The binder covered a patch of helix, strand and loop on the putative Se/S carrier protein-like domain-containing protein from Peptococcaceae. A minibinder of 69 residues, it laid its first two helices across this surface. Every structure and outcome here was computed, with no affinity measurements behind it.

Target sequence: MPEQYGYIVFPSTHEAIRTEKLLQKHGAVFTIVPTPRSITTSCGISVRFNPSEEKIFKQLLEDYEVQTDGIYLLPKNR

Starting binder: SKELEEEKKLAKEFKKMQTKLWKTWKKENGGSEEGIEEMKRLFEKNVQEFKDEEVREELKKFIDKLIKQ

The predicted pose of the binder on its target:
């Protein structure tokens, strides 16, 4: 049973949309979700992903110079 | 203007994203009245990222229809 989800958080909806398009183009597997309340962000929209793929997501964000407010790993059932 | 046309294109993508966000949230959280109001506040806050008033009004109408579903 996976214990965590990964979350990418964004400073704006514009950056979230740009990132969604980028991730879709590269065939990444993710879900658009509201940012968990434990994470403070300006737009409240996050990309949720499987933590086992964190390296792939980090590489894409770096390669395309995406602006984020960070990447967080949070327990599913806490 | 070119800036307005870019905002209209971004508005289309915004609608798609808010729809995905709404559907996922309802499926995972059950759609309580308190939660619906919190989601509405989130959507309306994010509408303020758009500079053109007519675009913002269009997006507010879209959000109202989306939530009523």
């Amino acid at each position: 049973m996976p214990e965590q989800y990964g979350y990418i958080v964004f400073p704006s909806t514009h950056e979230a949309i740009r990132t969604e398009k980028l991730l879709q183009k590269h065939g990444a597997v993710f879900t658009i979700v509201p940012t968990p309340r434990s994470i403070t962000t300006s737009c409240g929209i996050s990309v949720r992903f499987n933590p086992s793929e964190e390296k792939i997501f980090k590489q894409l964000l770096e390669d395309y110079e995406v602006q984020t407010d960070g990447i967080y790993l949070l327990p599913k059932n806490r | 203007s070119k800036e307005l046309e870019e905002e209209k294109k971004l508005a289309k993508e915004f609608k798609k994203m808010q729809t995905k966000l709404w559907k996922t949230w309802k499926k995972e959280n059950g759609g309580s009245e308190e939660g619906i109001e919190e989601m509405k506040r989130l959507f309306e806050k994010n509408v303020q990222e758009f500079k053109d008033e007519e675009v913002r009004e269009e997006l507010k109408k879209f959000i109202d229809k989306l939530i009523k579903q």

Each design was made from, and compared with, the incumbent, the best design so far. Residues belong to the binder unless identified as the target's.

## Design 1

With Glu13 to Asp, Lys20 to Ser and Glu28 to Leu, the binder was predicted to bind less tightly. Asp13 kept the salt bridge to target Lys21, but the other replacements removed the first helix's bridges to target Glu20 and Arg48, the likely cost.

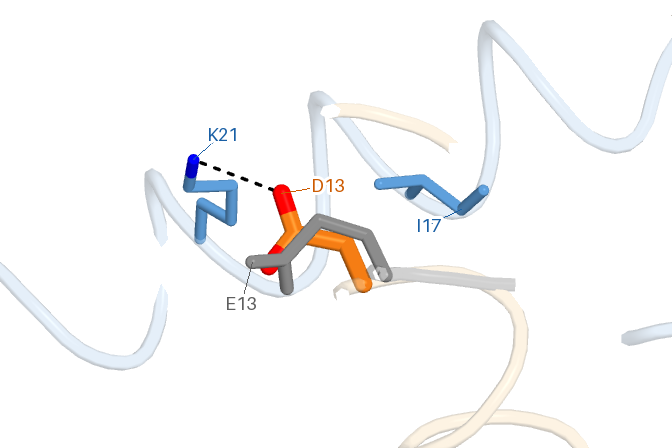
Glu13 to Asp, with the old side chain gray, the new one orange, and target Ile17 and Lys21 blue. Here and below, any dashes link polar atoms that lie close in one sampled model; the text follows the consensus of the predictions, so the two can differ.

## Design 2

The prediction for Glu13 to Gln, Met17 to Glu and Lys45 to Arg read as a large loss in affinity. Met17 had nestled among target Ala16, Ile17, Glu20, Ile32 and Ile45. Glutamate brought charge to this mostly hydrophobic site, probably repelling target Glu20. The bridge to target Lys21 and a hydrogen bond to the target Ser42 backbone also disappeared.

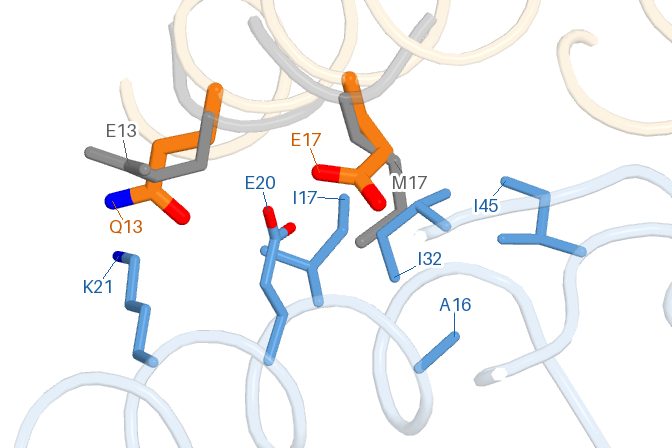
Met17 to Glu and Glu13 to Gln, near target Ile17, Glu20 and Lys21.

## Design 3

Lys20 to Leu with Asn46 to Ile counted as a loser for predicted binding. Leu20 gave up the bridge to target Glu20. On the second helix, Ile46 touched target Thr13 and Ile45 but could not reproduce asparagine's hydrogen bond to the target Cys43 backbone.

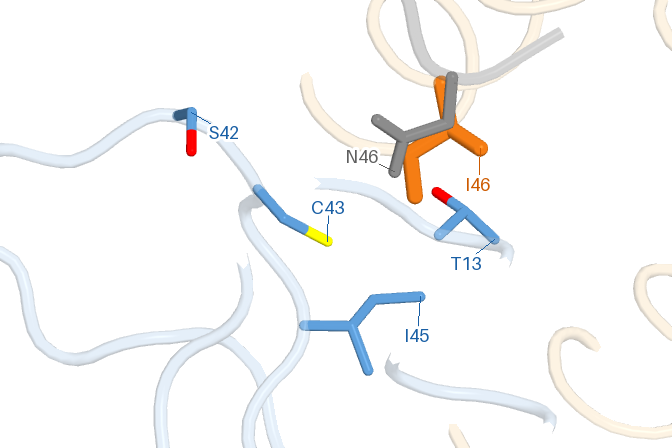
Asn46 to Ile, near target Thr13, Cys43 and Ile45.

## Design 4

If tested, Glu13 to Asp, Lys20 to Arg and Glu49 to Ser were together expected to come out ahead of the incumbent. Asp13 and Arg20 preserved the bridges to target Lys21 and Glu20, while Ser49 shed glutamate's hydrogen bonds to target Thr13 and His14. Phe14, Thr24 and Lys45 gained packing against target Ile17, Thr31 and Cys43, respectively, suggesting a better overall fit. All three replacements were carried forward.

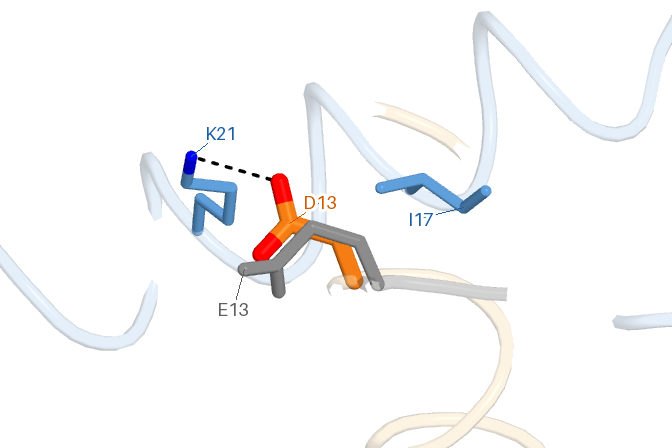
Glu13 to Asp, beside target Ile17 and Lys21.

## Design 5

With Phe14 to Ile, Lys45 to Gly and Ser49 to Lys, modelled binding appeared much weaker. Ile14 kept phenylalanine's partners and Lys49, like serine, only grazed the target. Gly45, however, let go of target Ser42 and Cys43, and glycine may also have loosened the helix. Neighboring Asn46 lost its bond to target Cys43.

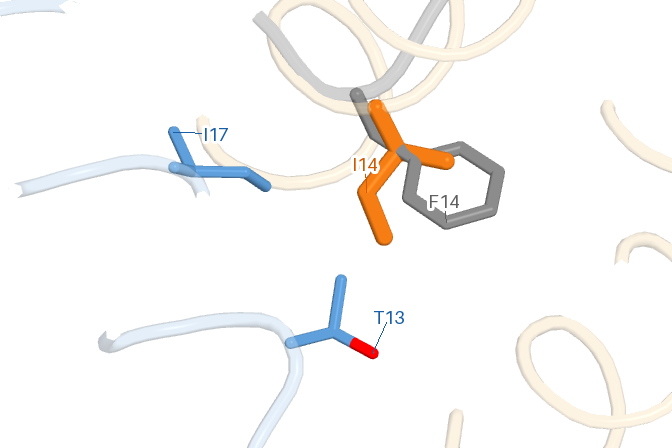
Phe14 to Ile, beside target Thr13 and Ile17.

## Design 6

For Met17 to Tyr, Thr24 to Val and Asn46 to Trp, the computed verdict was a steep drop in affinity. No reliable bound arrangement emerged. Large rings may have crowded the sites where Met17 had packed and Asn46 had hydrogen-bonded.

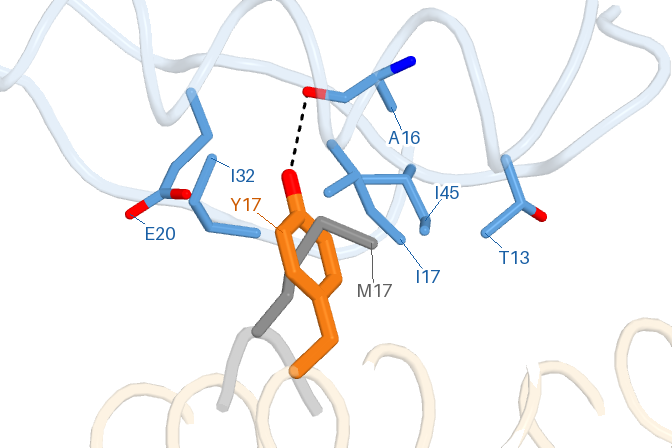
Met17 to Tyr, among target Ala16, Ile17, Ile32 and Ile45.

## Design 7

Leu21 to Phe, Lys51 to Pro and Glu57 to Lys made a losing combination for predicted binding. Phe21 retained leucine's partners, target Ile32, Val33, Pro34 and Ile45, but Met17, Met39 and Asn46 each lost a contact, perhaps displaced by its bulk. Positions 51 and 57 stayed off the interface, though they could have affected the fold.

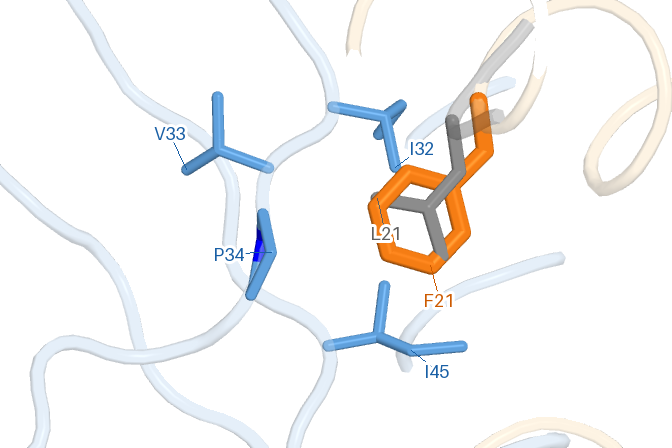
Leu21 to Phe, against target Ile32, Val33, Pro34 and Ile45.

## Design 8

In a test, Phe14 to Trp, Glu28 to Lys and Leu42 to Gln would be expected to fall far behind the incumbent. The binder could not be placed with confidence. Plausibly, Lys28 repelled glutamate's former partner, target Arg48, while a larger residue at 14 and a polar one at 42 disturbed packing.

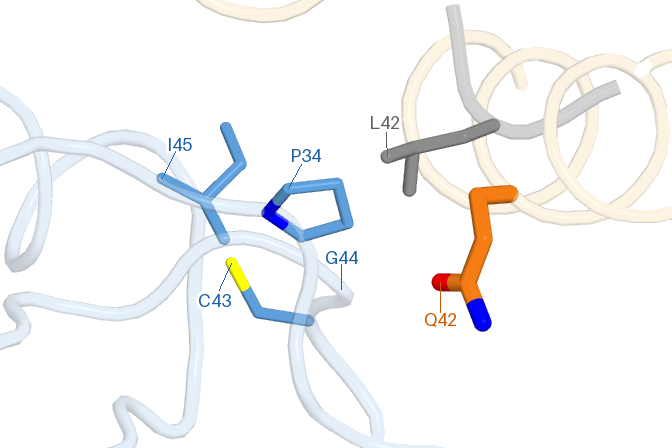
Leu42 to Gln, near target Pro34, Gly44 and Ile45.

## Design 9

With Glu28 to Ala, Asn29 to Leu and Ser49 to Asp, the binder was predicted to hold far less tightly. Asp49 gained hydrogen bonds to target Thr13, and position 29 remained out of contact. Losing the Glu28 bridge to target Arg48 and the Thr24 contact with target Thr31 may have outweighed those new bonds.

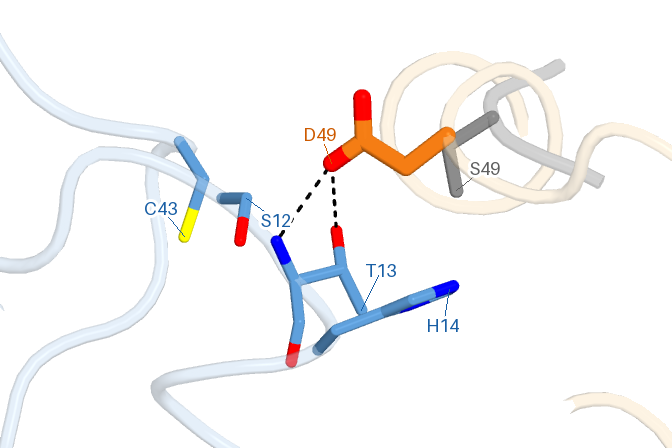
Ser49 to Asp, near target Ser12, Thr13 and His14.

## Design 10

The prediction for Gln18 to His and Leu21 to Tyr pointed to a large loss in affinity. His18 made fuller contact with target Ile45 and Tyr21 kept leucine's partners, but Lys45 and Asn46 lost contacts with target Cys43. The bulky, hydroxyl-bearing ring possibly suited its hydrophobic site poorly.

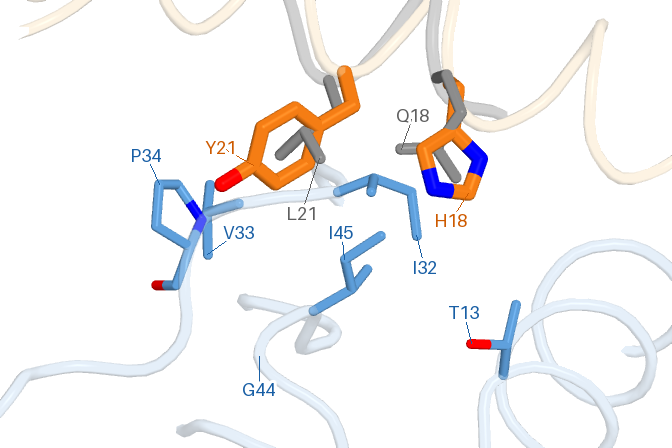
Leu21 to Tyr and Gln18 to His, near target Ile32, Pro34 and Ile45.

## Design 11

Leu10 to Trp with Lys16 to Gly counted as a winner for predicted binding. Leu10 had rested against target His14 and Ile17; the broader indole ring also reached target Arg18. Asn46 gained packing against target Thr13 and Ile45. Position 16 had no lasting contact before or after, making tryptophan the likelier contributor, though it was never tried alone. Both replacements entered the incumbent.

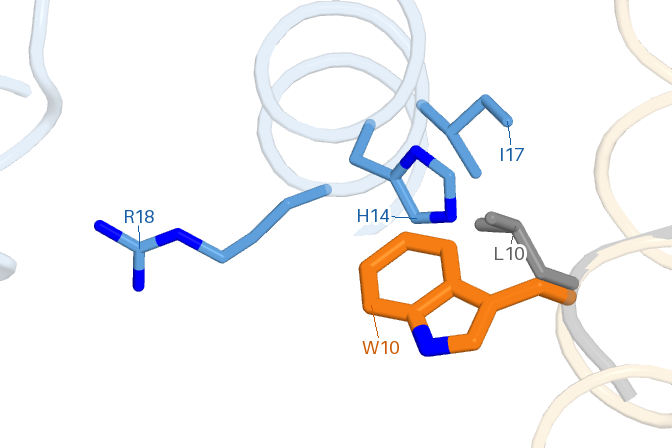
Leu10 to Trp, against target His14, Ile17 and Arg18.

## Design 12

If tested, Asp13 to Leu with Leu21 to Phe was expected to trail the incumbent. Leu13 still touched target Ile17 and Lys21 but had no charge for the salt bridge. Phe21 again kept leucine's partners while contacts elsewhere dropped away, including that of Met17 with target Ile32.

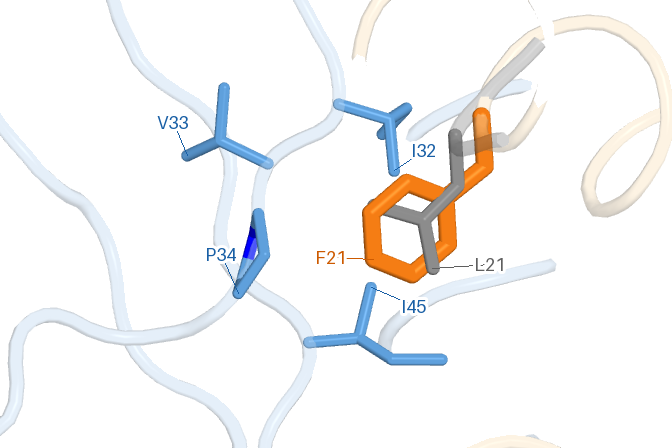
Leu21 to Phe, among target Ile32, Val33, Pro34 and Ile45.

## Design 13

With Phe14 to Lys and Asn46 to Asp, modelled binding appeared weaker. Lys14 exchanged packing against target Thr13 for a hydrogen bond, and Asp46 bonded to the backbone of target Gly44 instead of Cys43. Lys45 also switched backbone partners, while Arg41 approached the like-charged target Arg37, suggesting a less favorable fit along the loop.

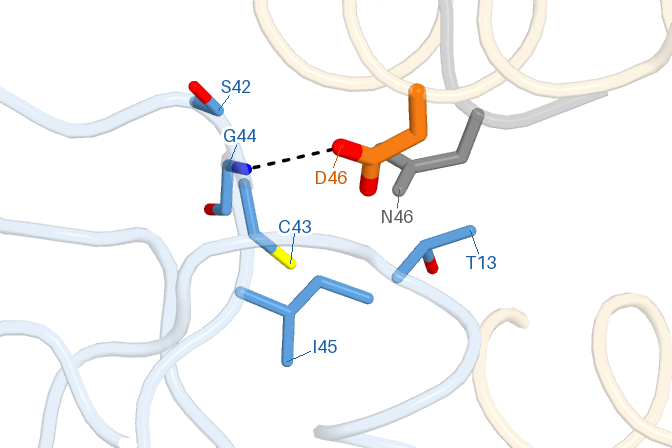
Asn46 to Asp, near target Thr13, Cys43 and Gly44.

## Design 14

For Met17 to His, Thr24 to Gln and Asn46 to Thr, the computed verdict was a severe loss in affinity. No dependable complex was found. Histidine probably matched methionine's hydrophobic site poorly, and threonine may have been too short for asparagine's hydrogen bonds.

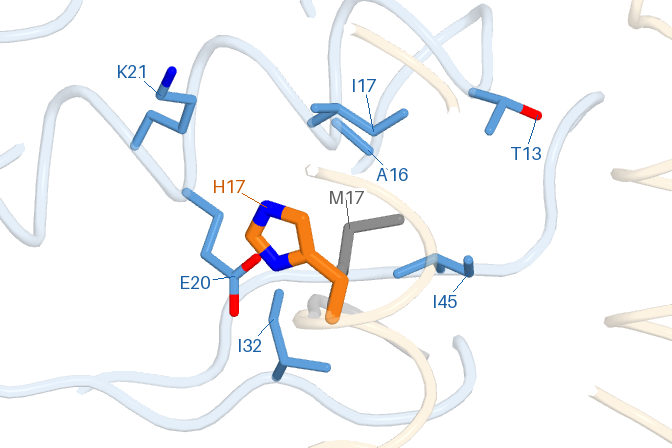
Met17 to His, overlaid on the earlier design's pose near target Ile17, Ile32 and Ile45.

## Design 15

Phe14 to His, Arg20 to Glu and Leu42 to Phe rated as a heavy loser for predicted binding. The binder's placement was uncertain. Reversing the charge at position 20 presumably turned attraction to target Glu20 into repulsion, although either packing replacement could also have hurt.

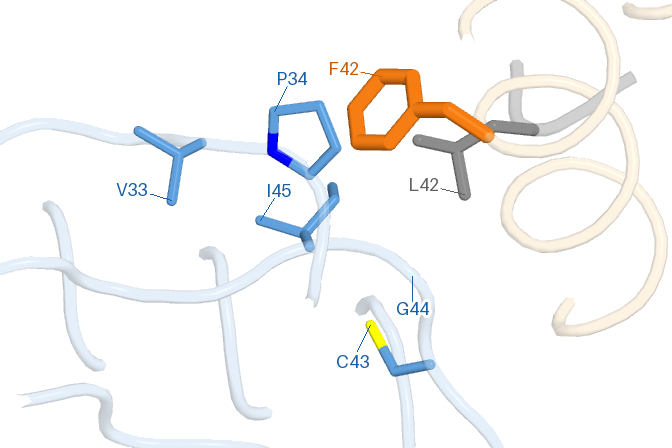
Leu42 to Phe, near target Pro34, Gly44 and Ile45.

## Design 16

In a test, Leu21 to Val with Lys45 to Ile would be expected to finish behind the incumbent. The smaller Val21 reached the same target residues as leucine, perhaps less snugly. Binder Ile45 lost lysine's hydrogen bond to target Ser42 and its packing against target Cys43.

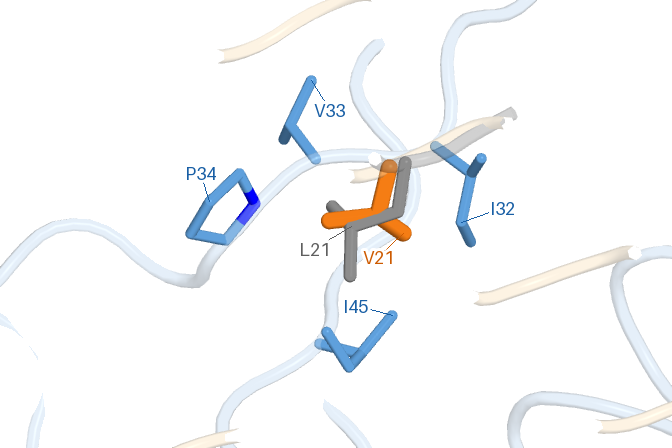
Leu21 to Val, against target Ile32, Val33, Pro34 and Ile45.

## Design 17

With Asp13 to Tyr and Leu42 to Lys, the binder was predicted to bind much less tightly. Tyr13 kept its packing but forfeited the bridge to target Lys21. Leu42 had covered target Pro34, Gly44 and Ile45, whereas lysine only brushed the surface, probably because its charge was unsuited to that nonpolar patch.

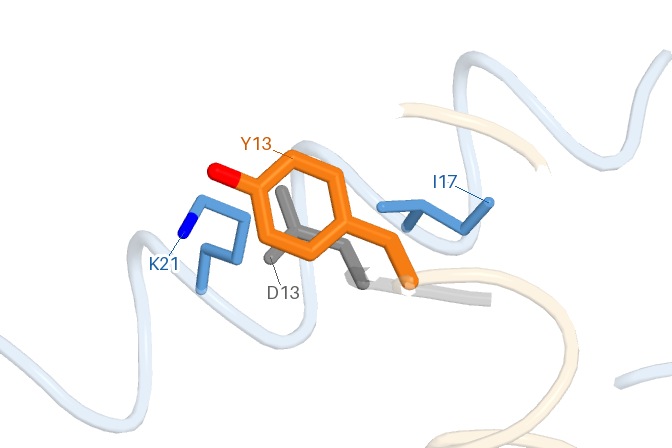
Asp13 to Tyr, beside target Ile17 and Lys21.

## Design 18

The prediction for Arg20 to Thr and Ser49 to Met read as a large loss in affinity. Met49 lay against target Thr13 and His14, which serine had scarcely reached. That apparently could not offset losing the Arg20 bridge to target Glu20, along with some packing by Trp10 and Leu42.

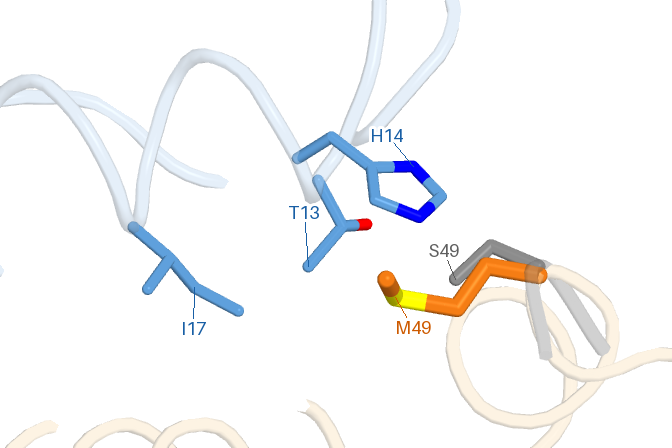
Ser49 to Met, near target Thr13, His14 and Ile17.

## The resulting binder

Design 11 was the best overall and was predicted to bind better than the starting binder. It carried Leu10 to Trp, Glu13 to Asp, Lys16 to Gly, Lys20 to Arg and Glu49 to Ser.

Final binder: SKELEEEKKWAKDFKGMQTRLWKTWKKENGGSEEGIEEMKRLFEKNVQSFKDEEVREELKKFIDKLIKQ

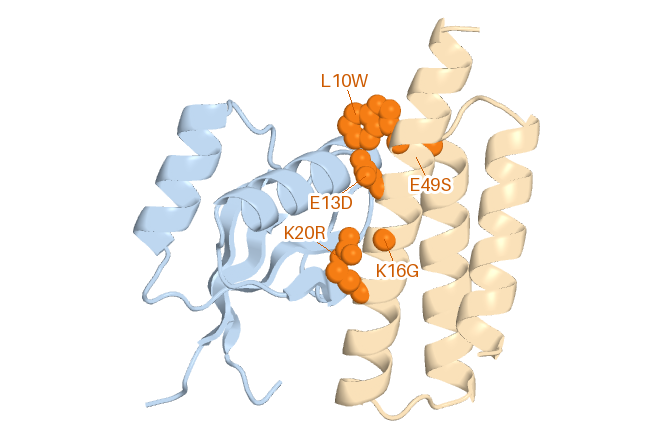
The final complex, with the target pale blue, the binder pale orange and the replaced side chains as orange spheres.

Because replacements always came in groups, the lessons for single positions remained inferences. The predictions favored a hydrophobic center of Phe14, Met17, Leu21 and Leu42 over target Ile17, Ile32, Pro34 and Ile45, extended by a broad aromatic side chain at position 10. Around it they favored complementary charges: acids at 13 and 28 for target Lys21 and Arg48, and a base at 20 for target Glu20. Lys45 and Asn46 supplied hydrogen bonds to the backbone of the target's loop, while a small serine sufficed at 49.

The changes to avoid, by these predictions, were charged or polar residues in the center, aromatic rings at 17 or 21, and any replacement that gave up a salt bridge or a hydrogen bond to the loop, even when it added contacts elsewhere.